Interviewer: An arginine on one of the target's strands sits in the middle of this site, hydrogen-bonded to the backbone of a nanobody's CDR3 loop. The target is large ribosomal subunit protein eL14.

Its sequence is: MTAIEVGRICVKATGREAGKRCVIVDLADKSFVLVTGPKSVTGVRRRRANINHVEPLQDKVEIKRGATDEEVAEALKKLEKQKK

The starting nanobody is: QVQLQESGGGLVQAGGSLRLSCTVSGRISSDDFMGWFRQAAGKGREFVAAMVWGGSVTYHTDSVKGRFTISKDSAKNTMYLQMNSLKPEDTAVYYCAHELFGYGAKAASDYDNWGQGTQVTVSS

Predicted complex (target, then binder):
């Protein structure tokens, strides 16, 4: 079971960034979330995304609401090490 | 590590259909990407289609949309590429690939494991 929440890993379902992973860093409103790849890691820029345009994955990272791109990149690196 | 084996390639007339299979030995996690790439003679490997293994979203390159469909059978640990309305420009060696963790579905450099390829030749 996957929920839309801070730290949730998603993939972009549509648009120029379709197929790229991103992380939810804030819950803007009932229809939009703030995501980042960050760009340096996945190519997804920090931006608002419609929840219908992302697909939540099983994995998540432990971050606080509003985490910086650097904090997200570090969290993803730690998770990747655990997966390998 | 996963091991991948493609099958189903061959010679087909333009307008025809083929179904490629990719059988996976080993464990695929729900968040992993599985993808199809192809390489025509003298060219680099290009993205064709991909999916998140445990997800519902699929990705196709524009030139194959409406003609090719990626799918899977989880019970058989097998991914498929249904190729309809084949054109001579679809002629290539087709590879299946697996990306642990899944940062990006469309870049060949992101994929960790590759099959050996199956030839698809479309004659006019």
């Amino acid at each position: 079971m996957t929920a839309i929440e801070v730290g949730r890993i998603c993939v972009k379902a549509t648009g120029r960034e379709a197929g790229k992973r991103c992380v939810i860093v804030d819950l803007a409103d009932k229809s939009f979330v703030l995501v980042t790849g960050p760009k340096s890691v996945t190519g997804v820029r920090r931006r608002r995304a419609n929840i219908n345009h992302v697909e939540p994955l099983q994995d998540k990272v432990e971050i606080k609401r509003g985490a910086t791109d650097e904090e997200v990149a570090e969290a993803l690196k730690k998770l990747e090490k655990q997966k390998k | 590590q996963v091991q991948l084996q493609e099958s189903g390639g061959g010679l087909v007339q333009a307008g025809g259909s083929l179904r490629l299979s990719c059988t996976v030995s080993g464990r695929i996690s729900s968040d992993d990407f599985m993808g199809w790439f192809r390489q025509a003679a003298g060219k680099g490997r290009e993205f064709v289609a991909a999916m998140v293994w445990g997800g519902s979203v699929t990705y196709h390159t524009d030139s194959v949309k409406g003609r090719f469909t990626i799918s899977k059978d989880s019970a058989k640990n097998t991914m498929y590429l249904q190729m309809n309305s084949l054109k001579p420009e679809d002629t290539a060696v087709y590879y299946c690939a697996h990306e642990l963790f899944g940062y990006g579905a469309k870049a060949a450099s992101d994929y960790d494991n590759w099959g050996q390829g199956t030839q698809v030749t479309v004659s006019s």

How do they fit together?

Designer: The structures and outcomes here are all computed rather than measured, with each effect resting on how a structure prediction rates the interface. Numbering is sequential along each chain, without an antibody scheme.

That arginine is the target's R21. Around it, the binder's F101 and Y103 in CDR3 reach the target's helices. CDR2 lies against target A13, A18, G19 and E55, while CDR1 meets target V11 and the loop from L57 to D59.

Interviewer: The first step makes two changes in the binder's CDR2, S56K and Y59N. What happens?

Designer: Predicted affinity falls sharply. Lysine keeps the backbone hydrogen bond to target E55. Asparagine bonds to the backbone of target A18, but gives up tyrosine's bond to K12 and its cover over A13, A18 and G19. CDR3 also loses backbone pairing with target G19 and R21. The missing ring is a plausible cause, though the changes aren't separated here.

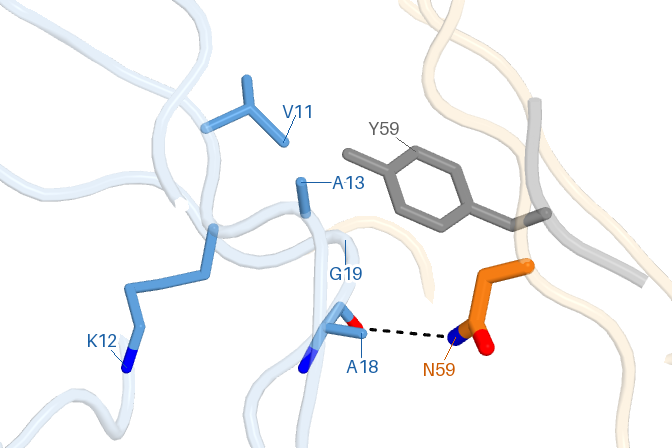
Y59N beside target K12, A13, A18 and G19, with the old side chain gray, the new one orange and target residues blue. These views use one predicted model apiece and draw its polar contacts as dashes; the text follows the consensus of the predictions, so the two can differ.

Interviewer: What about G55S with Y59R, also in CDR2?

Designer: This is a far poorer predicted binder than the start. It can't be placed reliably on the target, so there are no new contacts to interpret. Losing either glycine's flexibility or tyrosine's flat ring could be responsible.

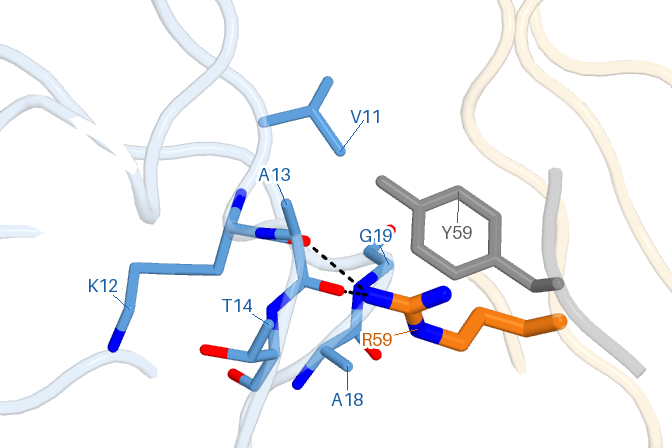
Y59R with target K12, A13, A18 and G19.

Interviewer: And G55T and S56N in CDR2, with K106W in CDR3?

Designer: The modelled interaction gets much weaker. Tryptophan adds a bond to target A18's backbone and rests against G19, where lysine offered little. But binder residues 56 and 57 lose their backbone bonds to target E55, and V57 leaves target A13. The new contacts apparently can't make up for a loosened CDR2.

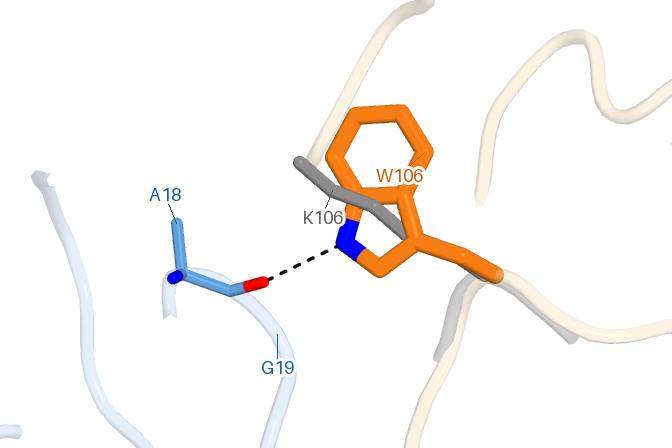
K106W with target A18 and G19.

Interviewer: What does L100N do alone in CDR3?

Designer: Predicted affinity is about unchanged, so the start remains the running best. Leucine only grazes target K83 and K84, and asparagine finds no lasting partner, so little seems to be lost or gained.

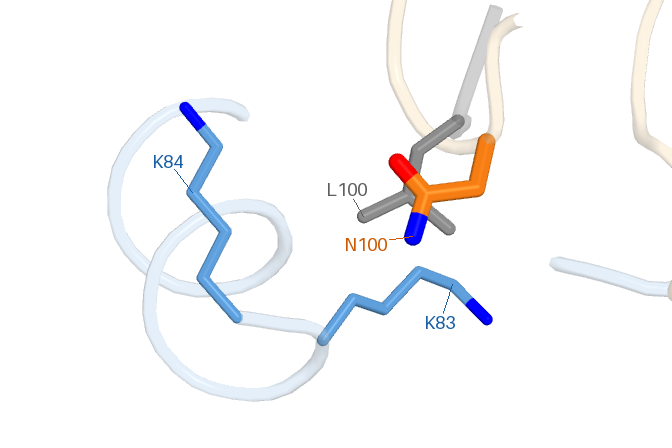
L100N with target K83 and K84.

Interviewer: How does D31K in CDR1 fare?

Designer: By the model, it is much less likely to bind. The aspartate sits near the target's negative D59, so reversing its charge might look attractive. Yet it also lies against target L57 and Q58 and hydrogen-bonds to the backbone of Q58 and D59. Lysine's side chain can't accept such bonds, which may be why no dependable binding arrangement emerges.

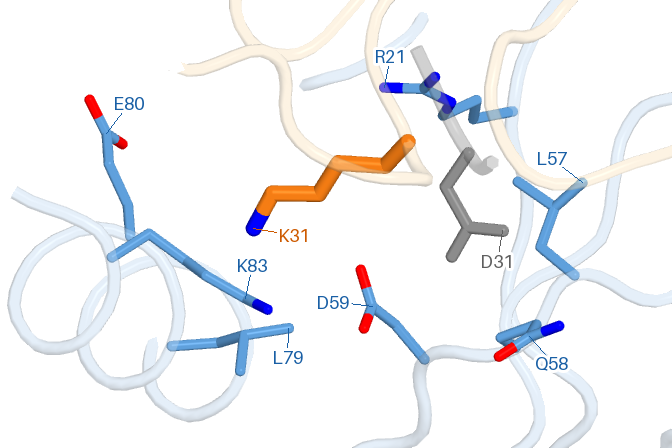
D31K with target L57, Q58 and D59.

Interviewer: Suppose CDR3 takes G102E and Y103A.

Designer: The predicted effect is strongly negative. Both positions keep their backbone bonds to target R21, but alanine reaches only target T42, losing tyrosine's contact with V41 and its contact and hydrogen bond with E80. The new glutamate also puts negative charge near E80. Lost packing and repulsion could both contribute.

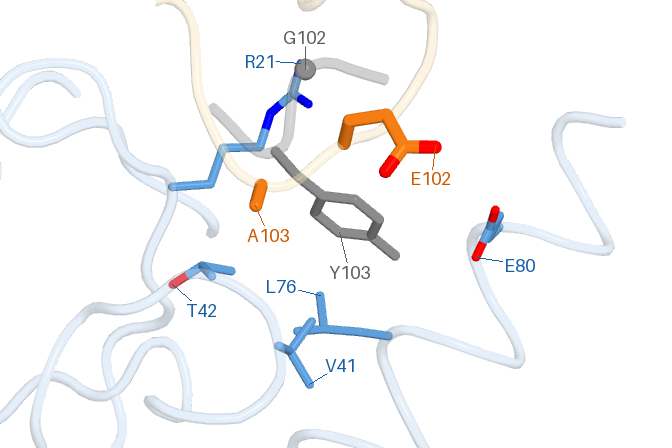
Y103A and G102E with target R21, V41, T42 and E80.

Interviewer: What comes of D31K together with F101E and A105Y in CDR3?

Designer: Predicted affinity drops steeply, and the binder's placement becomes uncertain. D31K already does that alone, so the other changes can't be judged. In principle, glutamate is a poor substitute for a ring lying against target L79 and E80, and tyrosine is much bulkier than the alanine beside target G19.

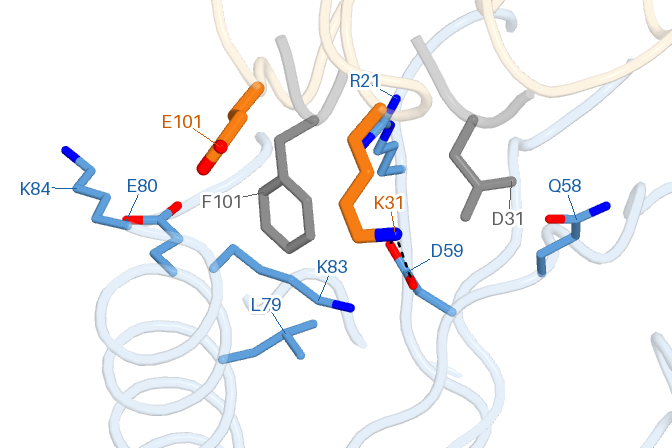
F101E and D31K with target R21, D59, L79, E80 and K83.

Interviewer: And Y59S by itself?

Designer: It makes a much poorer predicted binder. Serine just brushes target A18, without tyrosine's bond to K12 or its broad cover over A13, A18 and G19. Binder A105 also loses its hold on target G19, as it does in the step with Y59N. That suggests the tyrosine both covers this patch and helps seat CDR3.

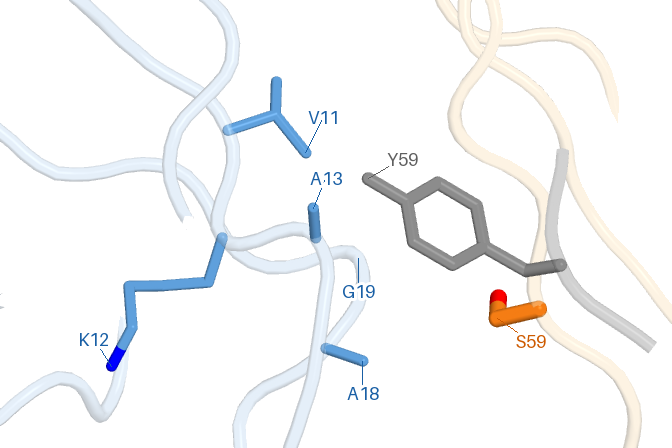
Y59S with target K12, A13, A18 and G19.

Interviewer: Staying in CDR2, what about S56H?

Designer: The predicted effect is neutral, and the start stays in place. The bond to target E55 comes from this residue's backbone, so histidine can supply it just as serine does.

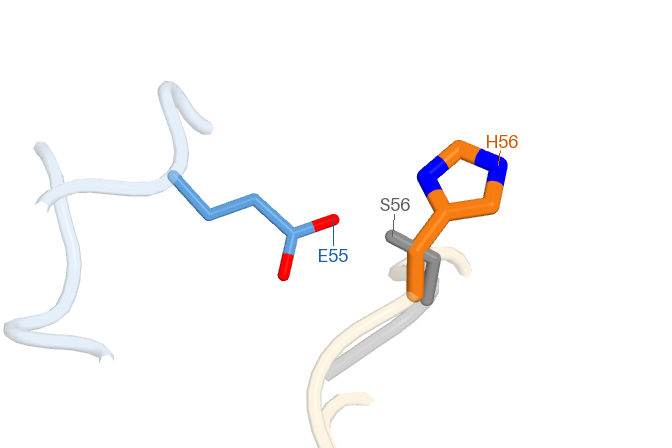
S56H with target E55.

Interviewer: What happens with G104S in CDR3?

Designer: The modelled interaction gets stronger, and this becomes the running best. The contacts don't explain it, since both residues only skim target G19 and K20. Serine is less flexible than glycine and might steady the loop, but that is conjecture.

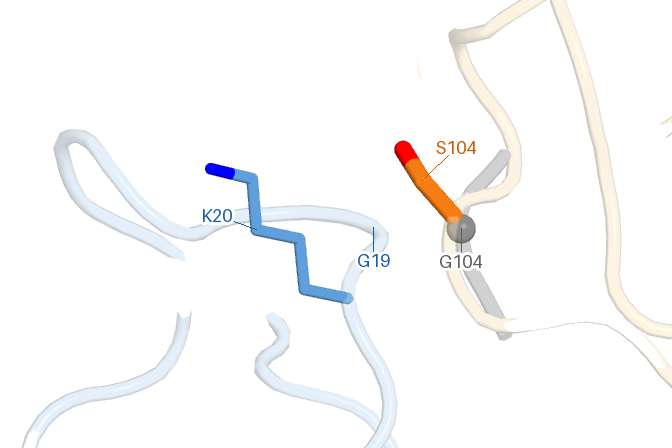
G104S with target G19 and K20.

Interviewer: With G104S carried forward, how do D31L and F33L in CDR1 fare alongside G55Q?

Designer: Predicted affinity falls a long way, and no trustworthy complex forms. The changes remove aspartate's bonds to the backbone of target Q58 and D59, the aromatic ring against target V11 and R21, and a flexible glycine. Their shares of the loss can't be separated.

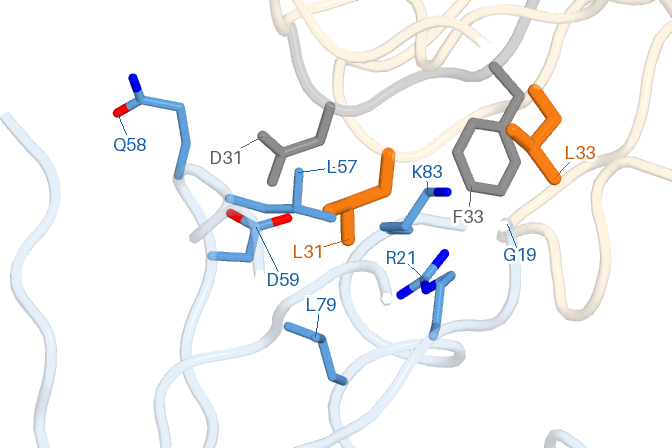
D31L and F33L with target R21, L57, Q58 and D59.

Interviewer: What about S56R in CDR2, with L100N and A108V in CDR3?

Designer: By the model, it is about as likely to bind as the running best, and none of these is kept. Arginine preserves the backbone bond to target E55, asparagine grazes target K83, and position 108 has no consistent partner. Binder E99 gains a salt bridge to target R21 without evident benefit.

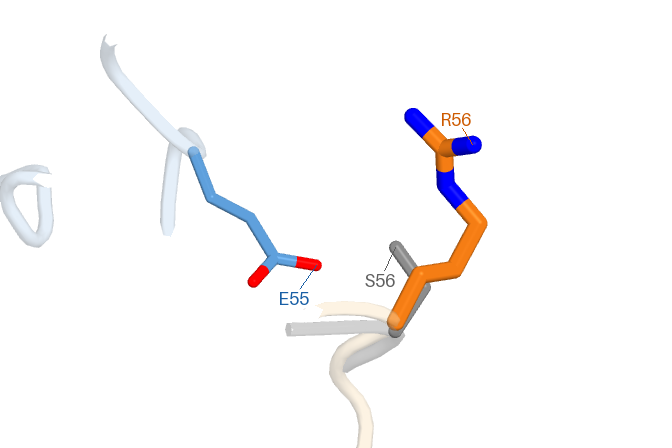
S56R with target E55.

Interviewer: And A105I with D110E, both in CDR3?

Designer: Predicted affinity rises, and both join the running best. Isoleucine keeps alanine's backbone pairing and contact with target G19, while position 110 stays off the interface. Elsewhere, binder E99 forms a salt bridge with target K84, and binder Y103 reaches target L76. Branched isoleucine favors an extended backbone, which may suit pairing with a strand, but neither change is tested alone.

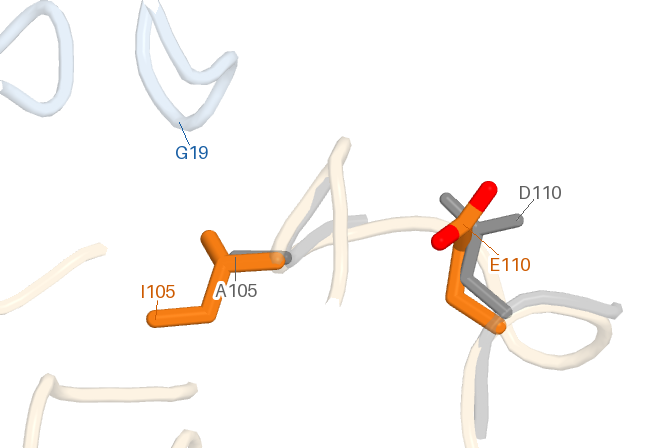
A105I and D110E with target G19.

Interviewer: What follows from E99T, L100N and A108V in the same loop?

Designer: The result is a better predicted binder, and all three are carried forward. Threonine replaces the salt bridge to target K84 with a hydrogen bond. Asparagine bonds to the backbone of target K83, which leucine only brushed, and binder F101 gains a backbone bond to target K84. Position 108 still has no partner. L100N and A108V appear earlier without benefit, so this polar network may depend on T99 or on the changes kept since then.

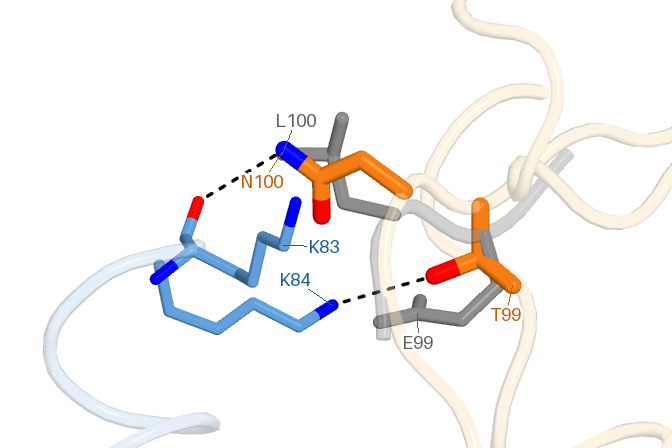
L100N and E99T with target K83 and K84.

Interviewer: How about V57T in CDR2 with G102A in CDR3?

Designer: The modelled interaction holds about level, so neither is kept. Threonine stays against target A13 and keeps the backbone bond to E55, trading valine's packing there for a side-chain hydrogen bond. Alanine preserves the backbone bond to target R21, though binder Y103 no longer leans on that arginine.

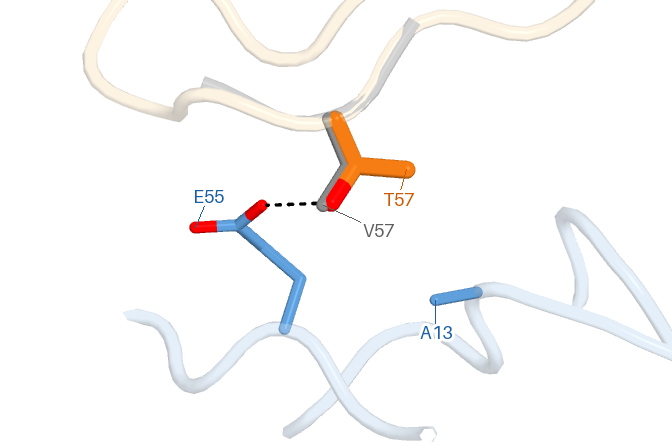
V57T with target A13 and E55.

Interviewer: And V57T paired with S104N?

Designer: Predicted affinity hardly moves, and the running best stands. Threonine makes the same trade at target E55. Asparagine lies more closely against target K20 than serine does, with no net gain for the pair.

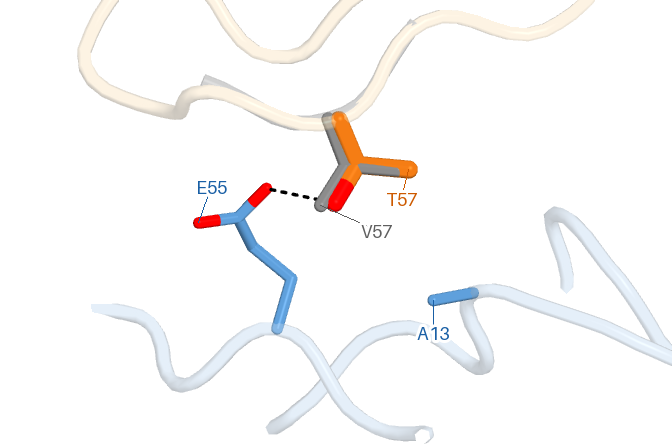
V57T beside target A13 and E55.

Interviewer: What do D31T and F101L do?

Designer: The modelled interaction gets far weaker. Threonine bonds to target D59 and K83, but loses aspartate's grip on the backbone of Q58 and D59. Leucine still meets target E80 and K83, yet lacks phenylalanine's contacts with R21, L79 and K84. Binder T99 and N100 lose their hydrogen bonds too. Either change could be unsettling this end of the interface.

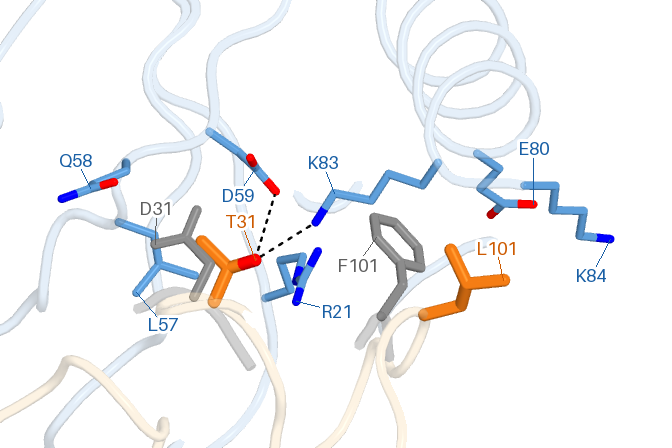
D31T and F101L with target R21, Q58, D59, E80 and K83.

Interviewer: What about S104F alone?

Designer: The predicted effect is roughly nil, so serine stays. The ring rests against target G19 and K20, which serine only skims. This position seems to have room for a large side chain without rewarding the extra contact.

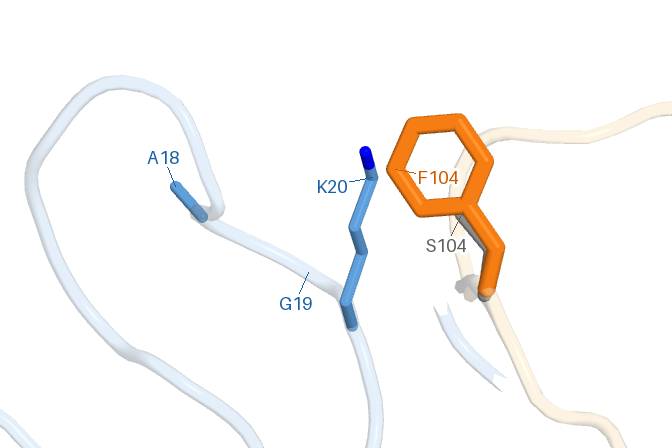
S104F with target A18, G19 and K20.

Interviewer: And Y59F, F101K and Y103F together?

Designer: That design is much less likely to bind, by the model. Binder F59 keeps the ring contacts but loses the bond to target K12, and F103 loses target L76 and E80. Lysine gives up the packing at position 101 and brings positive charge near target K84, whose links to binder T99 and D112 disappear. The lysine looks disruptive, but the missing hydroxyls may matter too.

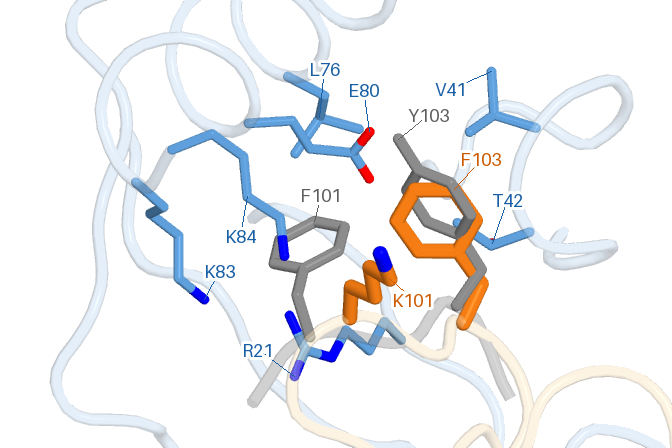
Y103F and F101K with target R21, V41, T42, E80 and K84.

Interviewer: Which design comes out best overall?

Designer: The one carrying E99T, L100N, G104S, A105I, A108V and D110E, all in CDR3. It is a far better predicted binder than the start, with a confidently modelled interface.

Its sequence is: QVQLQESGGGLVQAGGSLRLSCTVSGRISSDDFMGWFRQAAGKGREFVAAMVWGGSVTYHTDSVKGRFTISKDSAKNTMYLQMNSLKPEDTAVYYCAHTNFGYSIKAVSEYDNWGQGTQVTVSS

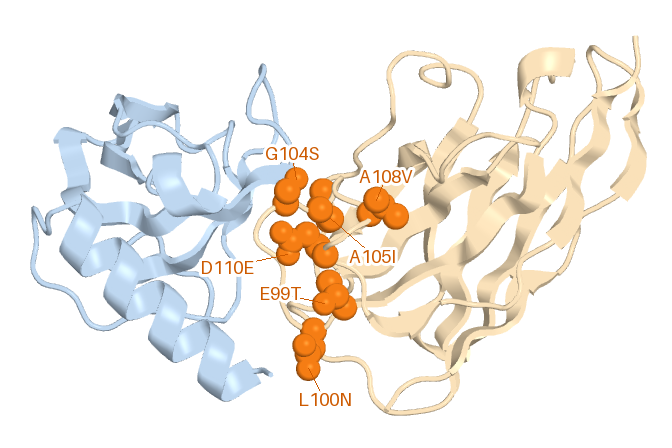
The final complex, with the target pale blue, the binder pale orange and side chains that differ from the start as orange spheres.

Interviewer: So what does this target want from a binder?

Designer: The predictions favor a CDR3 backbone paired with target G19 and R21, with binder F101 and Y103 spreading their rings against the nearby helices. They also favor tyrosine at binder position 59, covering small target residues, and aspartate at 31, bonding to the backbone of target Q58 and D59. Single changes support those two choices, while the evidence for F101 and Y103 comes from combinations.

Around that core, they favor serine over glycine at binder position 104, isoleucine at 105 together with glutamate at 110, and neutral polar side chains at 99 and 100 facing target K83 and K84. Binder positions 56 and 104 tolerate variety, and 57 accepts threonine.

The predictions argue against removing the binder's interface rings or putting lysine at 31. Less certainly, they also disfavor replacing binder G55, or placing negative charge beside target E80 or positive charge beside target K84.